# Fitting a minibinder to RimM

This site on RimM, a ribosome maturation factor from Bacillota, poses a problem of mixed chemistry. Nonpolar side chains on strands and loops lie beside acidic groups and exposed backbone, so a binder must cover greasy surface without stranding polar atoms away from water.

The target sequence is MNSDKLVAIGKIAGTYGYAGWLKVIPLTDFPERFYKLDKVILNQGGKLGTFLVDGLKAHNNFYLFKFSGIDTVEVAQGFQNGILQIDESELYPLPEGYFYHFQLQGLSVYDEEKGLLGELTDIIETGANDVYVVDSPQYGEILIPAIKDVILAVKLEEKRMEIKLLPGLIED

The starting 77-residue minibinder is MSKEFFRKLVEKGSPEEMRGLGRAVAERAPNVSFEELVRRRRNLVELVKEKDISEEKKEILREWAEMYLEEIERRRR

Predicted complex (target, then binder):
């Protein structure tokens, strides 16, 4: 039921050359998906436009996008700081058990024994497993490592994450 | 976080998972009370003395304890 929501995948950081190319910093952990995009939505200060992707190249720490109709550096400069967005239905499929940050933010987090702990508000990427930050009215900020046997289930349609806290993570 | 929590993490976590949690903890350490920082560091230092923990995991626990010490010292300034 979220297919009509837009997801940010990149931020325009500047222009490249004189032919209208745009420098884009990825906002996704999976920038290889950029090569499969036919079109994107550019959000500039809340004004949305749909643009066809004519060219794409990796360059240093960013990607270069060429869009139909943006053919000069002067026009391209008007999109600086714009956000590239796509519809959720176009998201790159993740392996089983992996989720995009936007899918997890806002979930109600339930512990097997303590019940509802609070809302997942942030995700810290660590290289091995993510750490979920839960804001609990009762317990304060809880850092939950996403390791085996701690994350029991993620039920996106119910906006619910089920976990089993390691003993002693929070004190009564 | 109690000593029991750290012990369970050592039992269940790989070295890489422990390092990852350590980095997340370091990022969030400014949000932790001074008393809790001291308590967590003490628990880690005590745990490192136990014999049934691999040296690699002990090194990670020492690094974690040092991160808490750095935050404790920062607040004393």
């Amino acid at each position: 039921m979220n297919s009509d929501k837009l997801v940010a995948i990149g931020k325009i950081a500047g222009t490249y050359g004189y032919a209208g190319w745009l420098k884009v910093i990825p906002l996704t952990d999976f920038p290889e998906r950029f090569y499969k995009l036919d079109k994107v939505i550019l959000n500039q200060g809340g004004k949305l436009g749909t643009f066809l992707v004519d060219g794409l190249k990796a360059h240093n720490n960013f990607y270069l996008f060429k869009f139909s109709g943006i053919d000069t550096v002067e026009v391209a400069q008007g999109f600086q700081n714009g956000i590239l967005q796509i519809d959720e239905s176009e998201l790159y499929p993740l392996p089983e058990g992996y989720f995009y940050h936007f899918q997890l933010q806002g979930l109600s987090v339930y512990d097997e024994e303590k019940g509802l702990l609070g809302e997942l508000t942030d995700i810290i990427e660590t290289g091995a497993n993510d750490v979920y930050v839960v804001d609990s009215p009762q317990y304060g900020e809880i850092l939950i490592p996403a390791i085996k046997d701690v994350i029991l289930a993620v039920k996106l349609e119910e906006k619910r994450m089920e976990i089993k806290l390691l003993p002693g993570l929070i004190e009564d | 976080m109690s000593k029991e929590f750290f012990r369970k993490l050592v039992e269940k976590g790989s070295p890489e998972e422990m390092r990852g949690l350590g980095r997340a903890v370091a990022e969030r350490a400014p949000n932790v009370s001074f008393e809790e920082l001291v308590r967590r560091r003490r628990n880690l230092v005590e745990l490192v003395k136990e014999k049934d923990i691999s040296e690699e995991k002990k090194e990670i626990l020492r690094e974690w304890a040092e991160m808490y010490l750095e935050e404790i010292e920062r607040r004393r300034r």

Every structure and every verdict on binding here comes from computation, not measurement. Each step mutates the best design so far, and only improvements carry forward.

## 1. L21K

Would L21K be a gain or a loss for binding? A large predicted loss.

Binder L21, in helix 2, rests against target V131. With lysine, no reliable pose emerges, plausibly because a charge is costly to bury on this nonpolar surface.

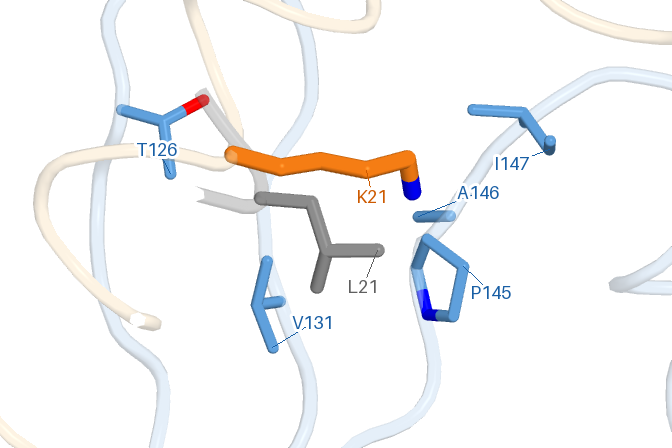
L21K, laid onto the earlier pose, with the old side chain gray, the new one orange and target residues including V131, P145 and I147 blue. Only one of the repeated predictions is pictured each time, with dashes for its possible hydrogen bonds; the text goes by what most predictions agree on, which may be fewer bonds.

## 2. K12R+R39Q

Will the target be bound less tightly after K12R+R39Q? Yes, less tightly, by prediction.

Binder K12 in helix 1 touches target L166, while R39 in helix 3 forms a salt bridge with target E171. The variant cannot be placed with confidence. Glutamine lacks the charge for that bridge, but either mutation could be responsible.

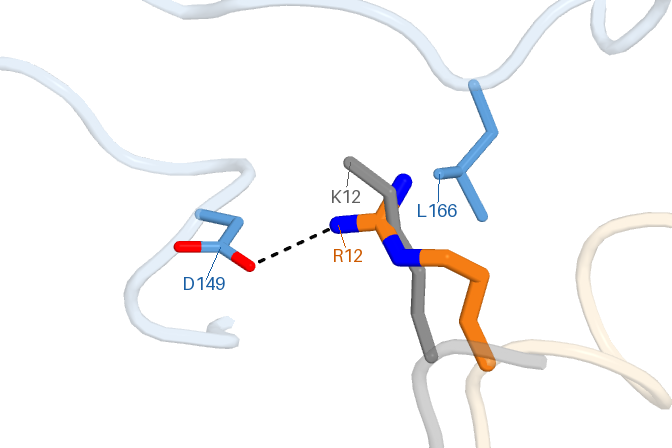
K12R with target D149 and L166.

## 3. E17Y

Does E17Y help, hurt or make no difference? It hurts predicted binding badly.

Binder E17, in helix 2, lies against target N129 and hydrogen-bonds to it. The variant has no dependable pose, and a bulky ring may simply fit poorly beside this polar loop residue.

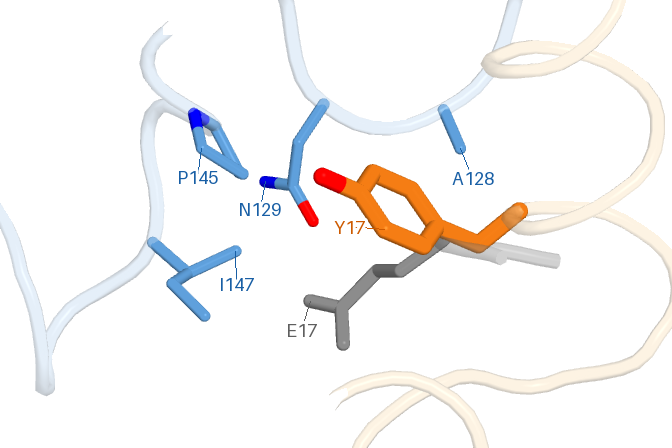
E17Y with target A128, N129, P145 and I147.

## 4. L21Y

Is L21Y likely to hurt the interaction? No, it is predicted to help, and it carries forward.

Tyrosine keeps leucine's contact with target V131, reaches L143 and P145, and hydrogen-bonds to the L143 backbone. It appears to suit both sides of the site's chemistry, with a ring to cover nonpolar surface and a hydroxyl to meet the strand's backbone.

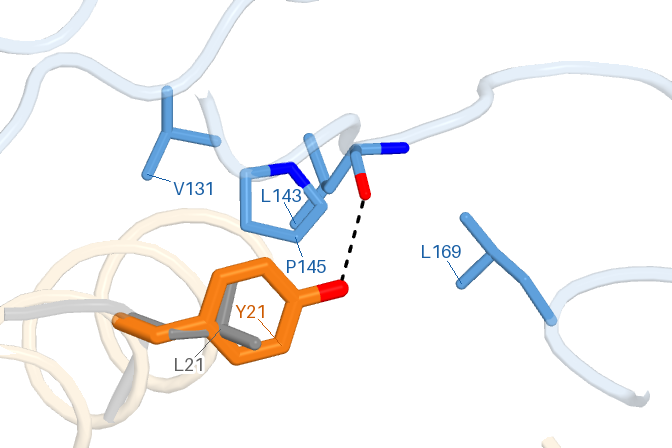
L21Y with target V131, L143, P145 and L169.

## 5. K8E+V25I

Would K8E+V25I be a gain or a loss? A predicted gain, and both mutations are kept.

Binder position 8, in helix 1, touches target P167 before and after. In helix 2, V25 grazes target L143, whereas I25 makes no lasting contact. Elsewhere, binder M1, L9 and R23 gain packing against target L143, P145 and T126, respectively. The binder may settle more snugly, though neither mutation can be credited alone.

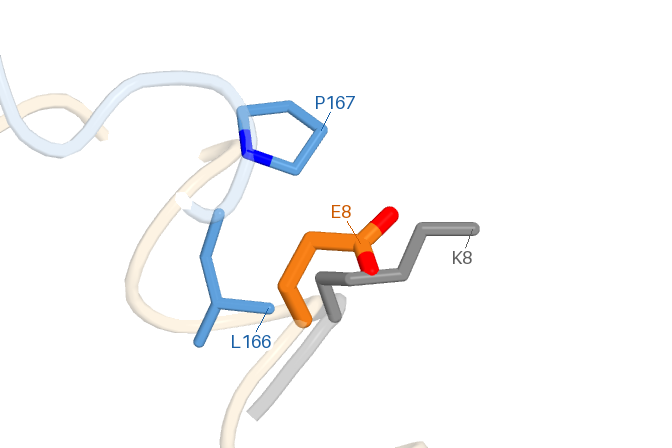
K8E with target L166 and P167.

## 6. G20N

Will the target be held less tightly after G20N? Yes, the computed binding is weaker.

Binder G20, in helix 2, only brushes target T126. Asparagine sits against T126 and adds a hydrogen bond to target N129, so the contacts do not explain the loss. Crowding, or the cost of stripping water from the amide, might outweigh them.

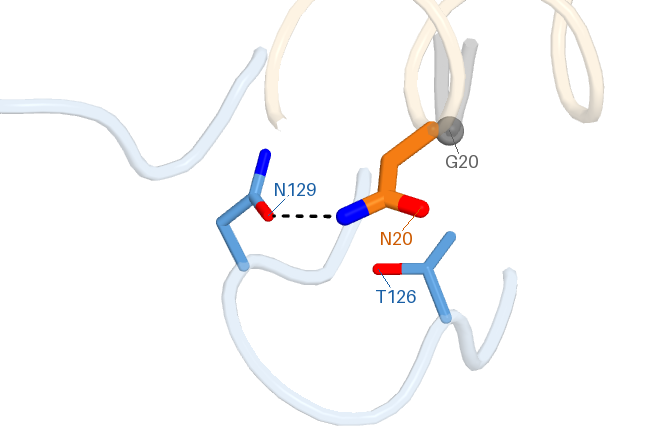
G20N with target T126 and N129.

## 7. N31R

Is N31R helpful, harmful or neutral? Neutral in the prediction, so N31 stays.

Binder N31, in helix 2, hydrogen-bonds to target E141. Arginine hardly meets E141, while binder R28 gains a salt bridge to target D122. These changes may offset each other, or the hydrogen bond may count for little.

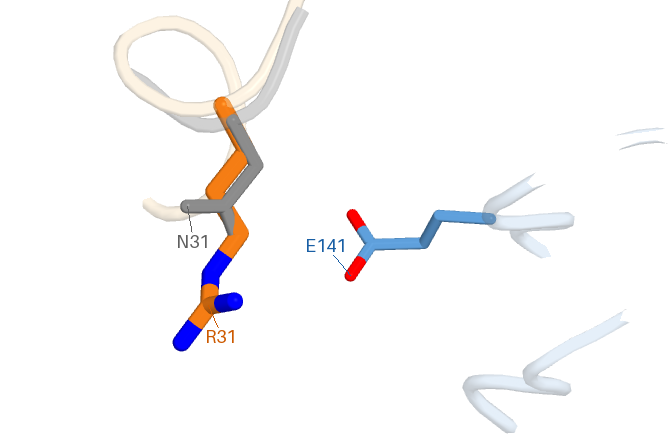
N31R with target E141.

## 8. Y21F+E27A

Is Y21F+E27A likely to hurt the interaction? Yes, it is predicted to.

Phenylalanine still covers target V131, L143 and P145, but has no hydroxyl for the L143 backbone. Further along helix 2, alanine removes a negative charge near target D122 while giving up most of the contact with target I124. The missing hydrogen bond, the reduced packing or both could account for the loss.

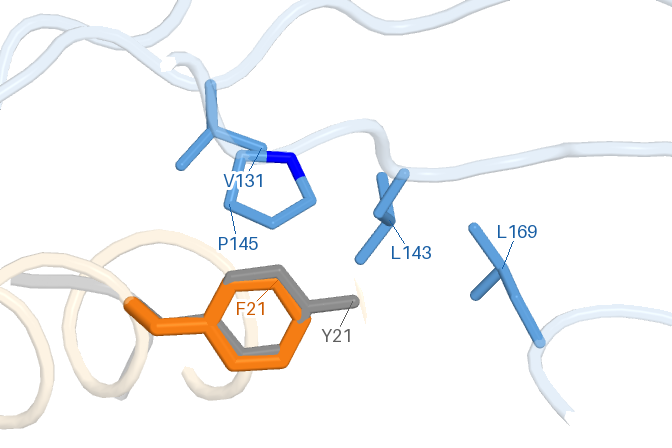
Y21F with target V131, L143, P145 and L169.

## 9. Y21L

Would Y21L be a gain or a loss here? A large loss in modelled binding.

Leucine touches target N129 and P145, but gives up V131 and L143, including the backbone hydrogen bond. Binder I25 now reaches L143, while M1, S2 and E17 lose contacts. Together with step 4, this suggests that tyrosine helps seat the wider interface.

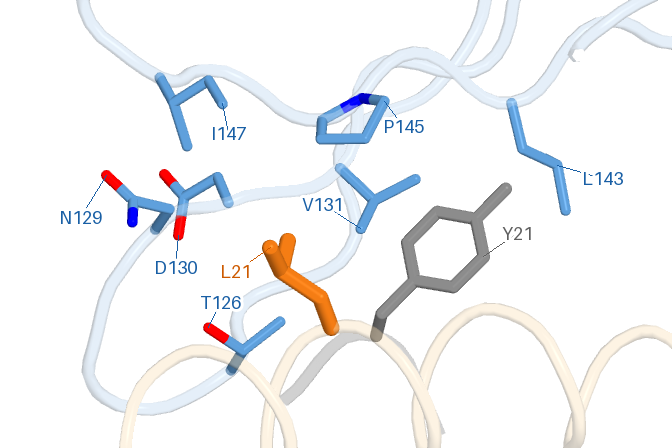
Y21L with target residues including N129, V131, L143 and P145.

## 10. R28E

Will the target be bound less tightly after R28E? Yes, far less tightly, the prediction says.

Binder R28, in helix 2, lies across target I124 and L143 and forms a salt bridge with E141. Glutamate leaves no trustworthy pose. Repulsion is a likely cause, since the new acid would face target E141 and D122.

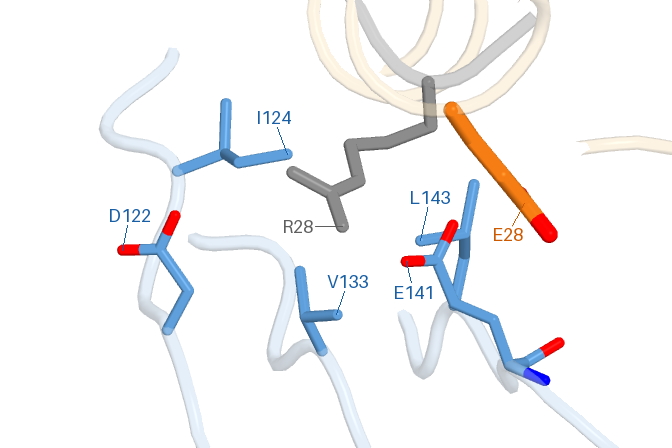
R28E, laid onto the earlier pose, with target D122, I124, V133, E141 and L143.

## 11. F5V+R23Q

Does F5V+R23Q help, hurt or change nothing? It sharply hurts computed binding.

Binder F5, in helix 1, nestles against target L166, G168 and L169, and its backbone hydrogen-bonds to that of P167. Valine touches target L165 instead. In helix 2, Q23 still contacts target T126, but its hydrogen bond moves from the T126 backbone to that of E125. The pose shifts, and binder M1 and S2 lose contacts as K12 and R40 gain others. Valine may be too small to hold the loop, though its effect is not isolated.

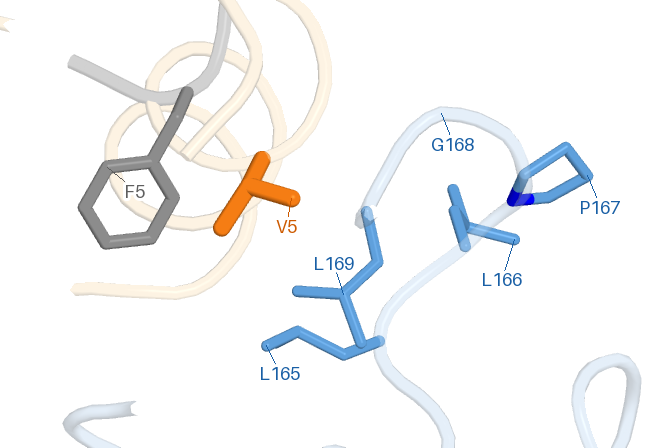
F5V with target L165 through L169.

## 12. L9A+N31E

Is L9A+N31E likely to harm the interaction? Yes, the predicted harm is large.

Binder L9, in helix 1, contacts target P145 and L166, and alanine holds neither. E31 loses asparagine's hydrogen bond to target E141 and puts an acid near an acid. Binder F5 and E17 also lose contacts, although R28 gains target V133. Lost packing and repulsion are both plausible causes.

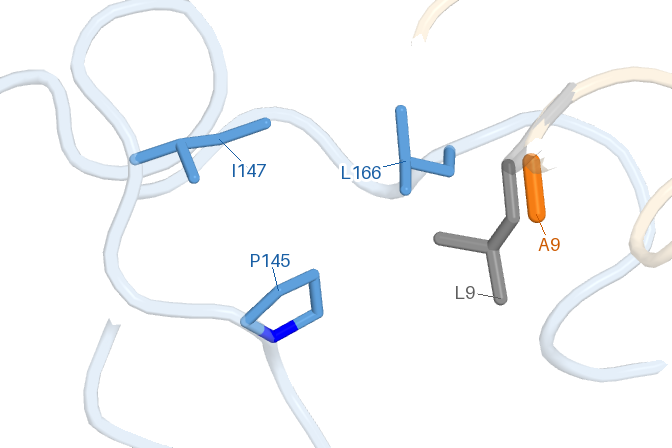
L9A with target P145, I147 and L166.

## 13. F5Y

Would F5Y be a gain or a loss? A large predicted loss.

Tyrosine retains the contacts with target L166, G168 and L169 and the backbone bond to P167. Binder M1 loses target L143 and R28 gains V133, which hardly explains so large a drop. One possibility is that the added hydroxyl is buried without a partner.

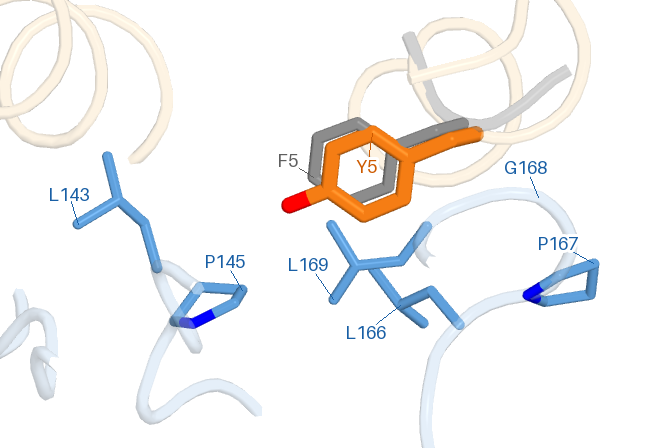
F5Y with target L143, P145 and L166 through L169.

## 14. F5W+L9P

Will the target be held less tightly after F5W+L9P? Yes, much weaker binding is predicted.

The binder adopts a different pose. W5 leaves the loop around target P167 for L27, T28, D29 and H101, while P9 trades target P145 and L166 for A146, I147 and K148. Proline lacks the backbone hydrogen that a helix uses and may distort helix 1, but tryptophan could also contribute.

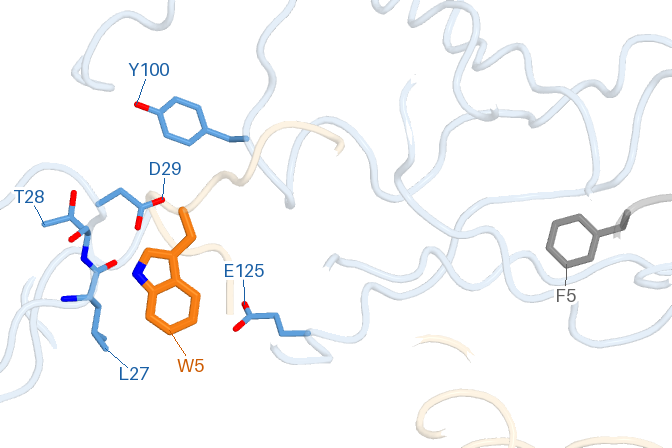
F5W, with the old binder laid onto the new pose, beside target residues including L27, T28 and D29.

## 15. F5W+E27K

Is F5W+E27K helpful, harmful or neutral? Very harmful to predicted binding.

Tryptophan keeps target L166, L169 and the backbone bond to P167, and exchanges G168 for P145. K27 still touches target I124 and removes the like charge near D122. Binder E17 loses target I147, and R28 gains V133. These contacts offer no clear explanation. An oversized ring would fit the other results at position 5, but the pair cannot be separated.

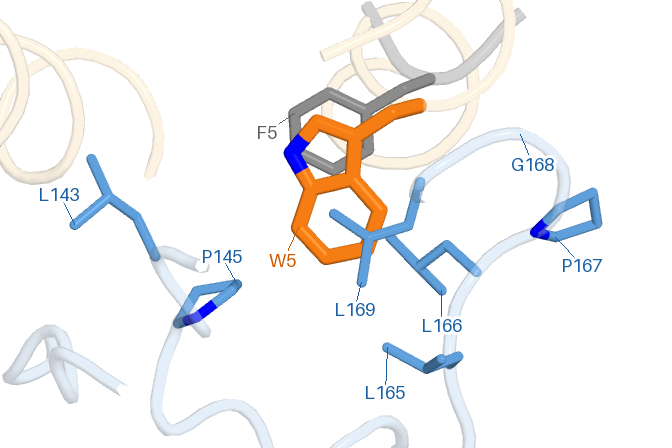
F5W with target L143, P145 and L165 through L169.

## 16. E8R+R28M

Is E8R+R28M likely to hurt the interaction? Yes, it is expected to hurt greatly.

Binder position 8 stays against target P167. M28 keeps target I124 and L143 and adds V133, but cannot form the salt bridge to E141. Gains elsewhere, including a bridge from binder K12 to target D149, do not compensate. Read with step 10, this suggests that positive charge matters at 28, although E8R may share the blame.

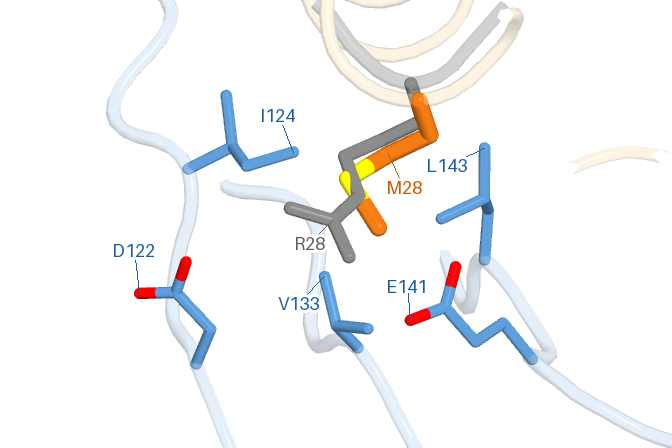
R28M with target D122, I124, V133, E141 and L143.

## 17. G13F

Would G13F be a gain or a loss? A predicted gain, and it carries forward.

Binder G13, in the loop after helix 1, has no stable contact with the target. Phenylalanine reaches target P145 and I147, probably covering that nonpolar patch more fully. Binder L9 and E17 give up their contacts there, while K12 and R28 gain salt bridges to target D149 and D122, respectively.

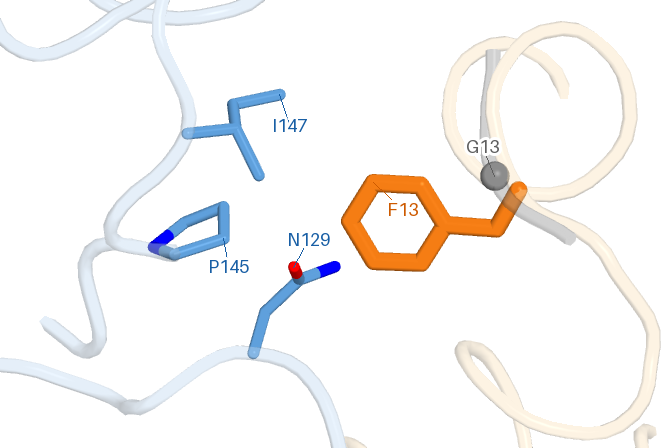
G13F with target N129, P145 and I147.

## 18. L9Y

Will the target be bound less tightly after L9Y? Yes, modelled binding weakens.

In the best design so far, binder L9 only skims target L166. Tyrosine reaches target P145, but binder F13 and Y21 both lose touch with it. The new ring seems to displace neighbors that were better placed.

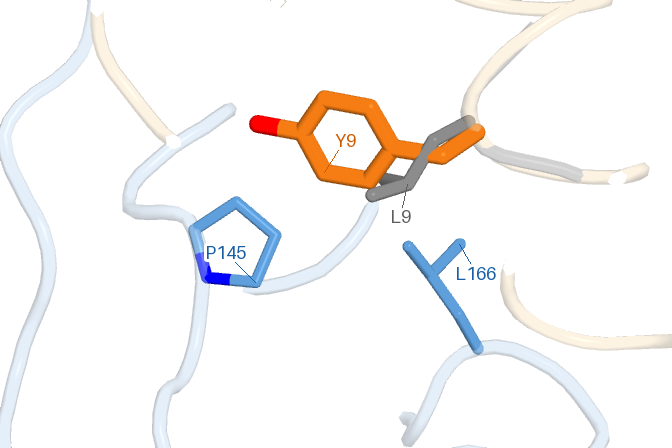
L9Y with target P145 and L166.

## What this target wants

The best design overall comes from step 17 and carries K8E+G13F+L21Y+V25I. Its interface is confidently modelled, and its predicted binding is far better than that of the start.

Its sequence is MSKEFFRELVEKFSPEEMRGYGRAIAERAPNVSFEELVRRRRNLVELVKEKDISEEKKEILREWAEMYLEEIERRRR

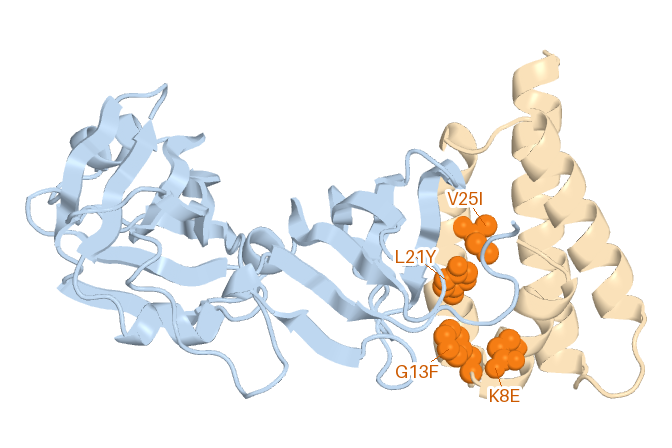
The whole final complex, with the target pale blue, the binder pale orange and side chains that differ from the start as orange spheres.

The predictions favor aromatic rings matched to their surroundings. Tyrosine at binder position 21 covers target V131, L143 and P145 while bonding to the backbone. Phenylalanine at 13 covers target P145 and I147, and phenylalanine at 5 fits the target loop from L166 to L169, where even an added hydroxyl is costly.

Around these rings, the predictions favor arginine at 28 facing target D122 and E141, and glutamate at 17 beside target N129. Binder K12 and R39 pair with target D149 and E171, though their separate worth is untested, as is that of E8 and I25. Position 31 accepts asparagine or arginine.

They disfavor lysine or leucine at 21, an acid at 28, tyrosine at 17 and asparagine in place of glycine at 20. Leucine remains preferred at 9, where a ring appears to compete for surface that its neighbors already cover.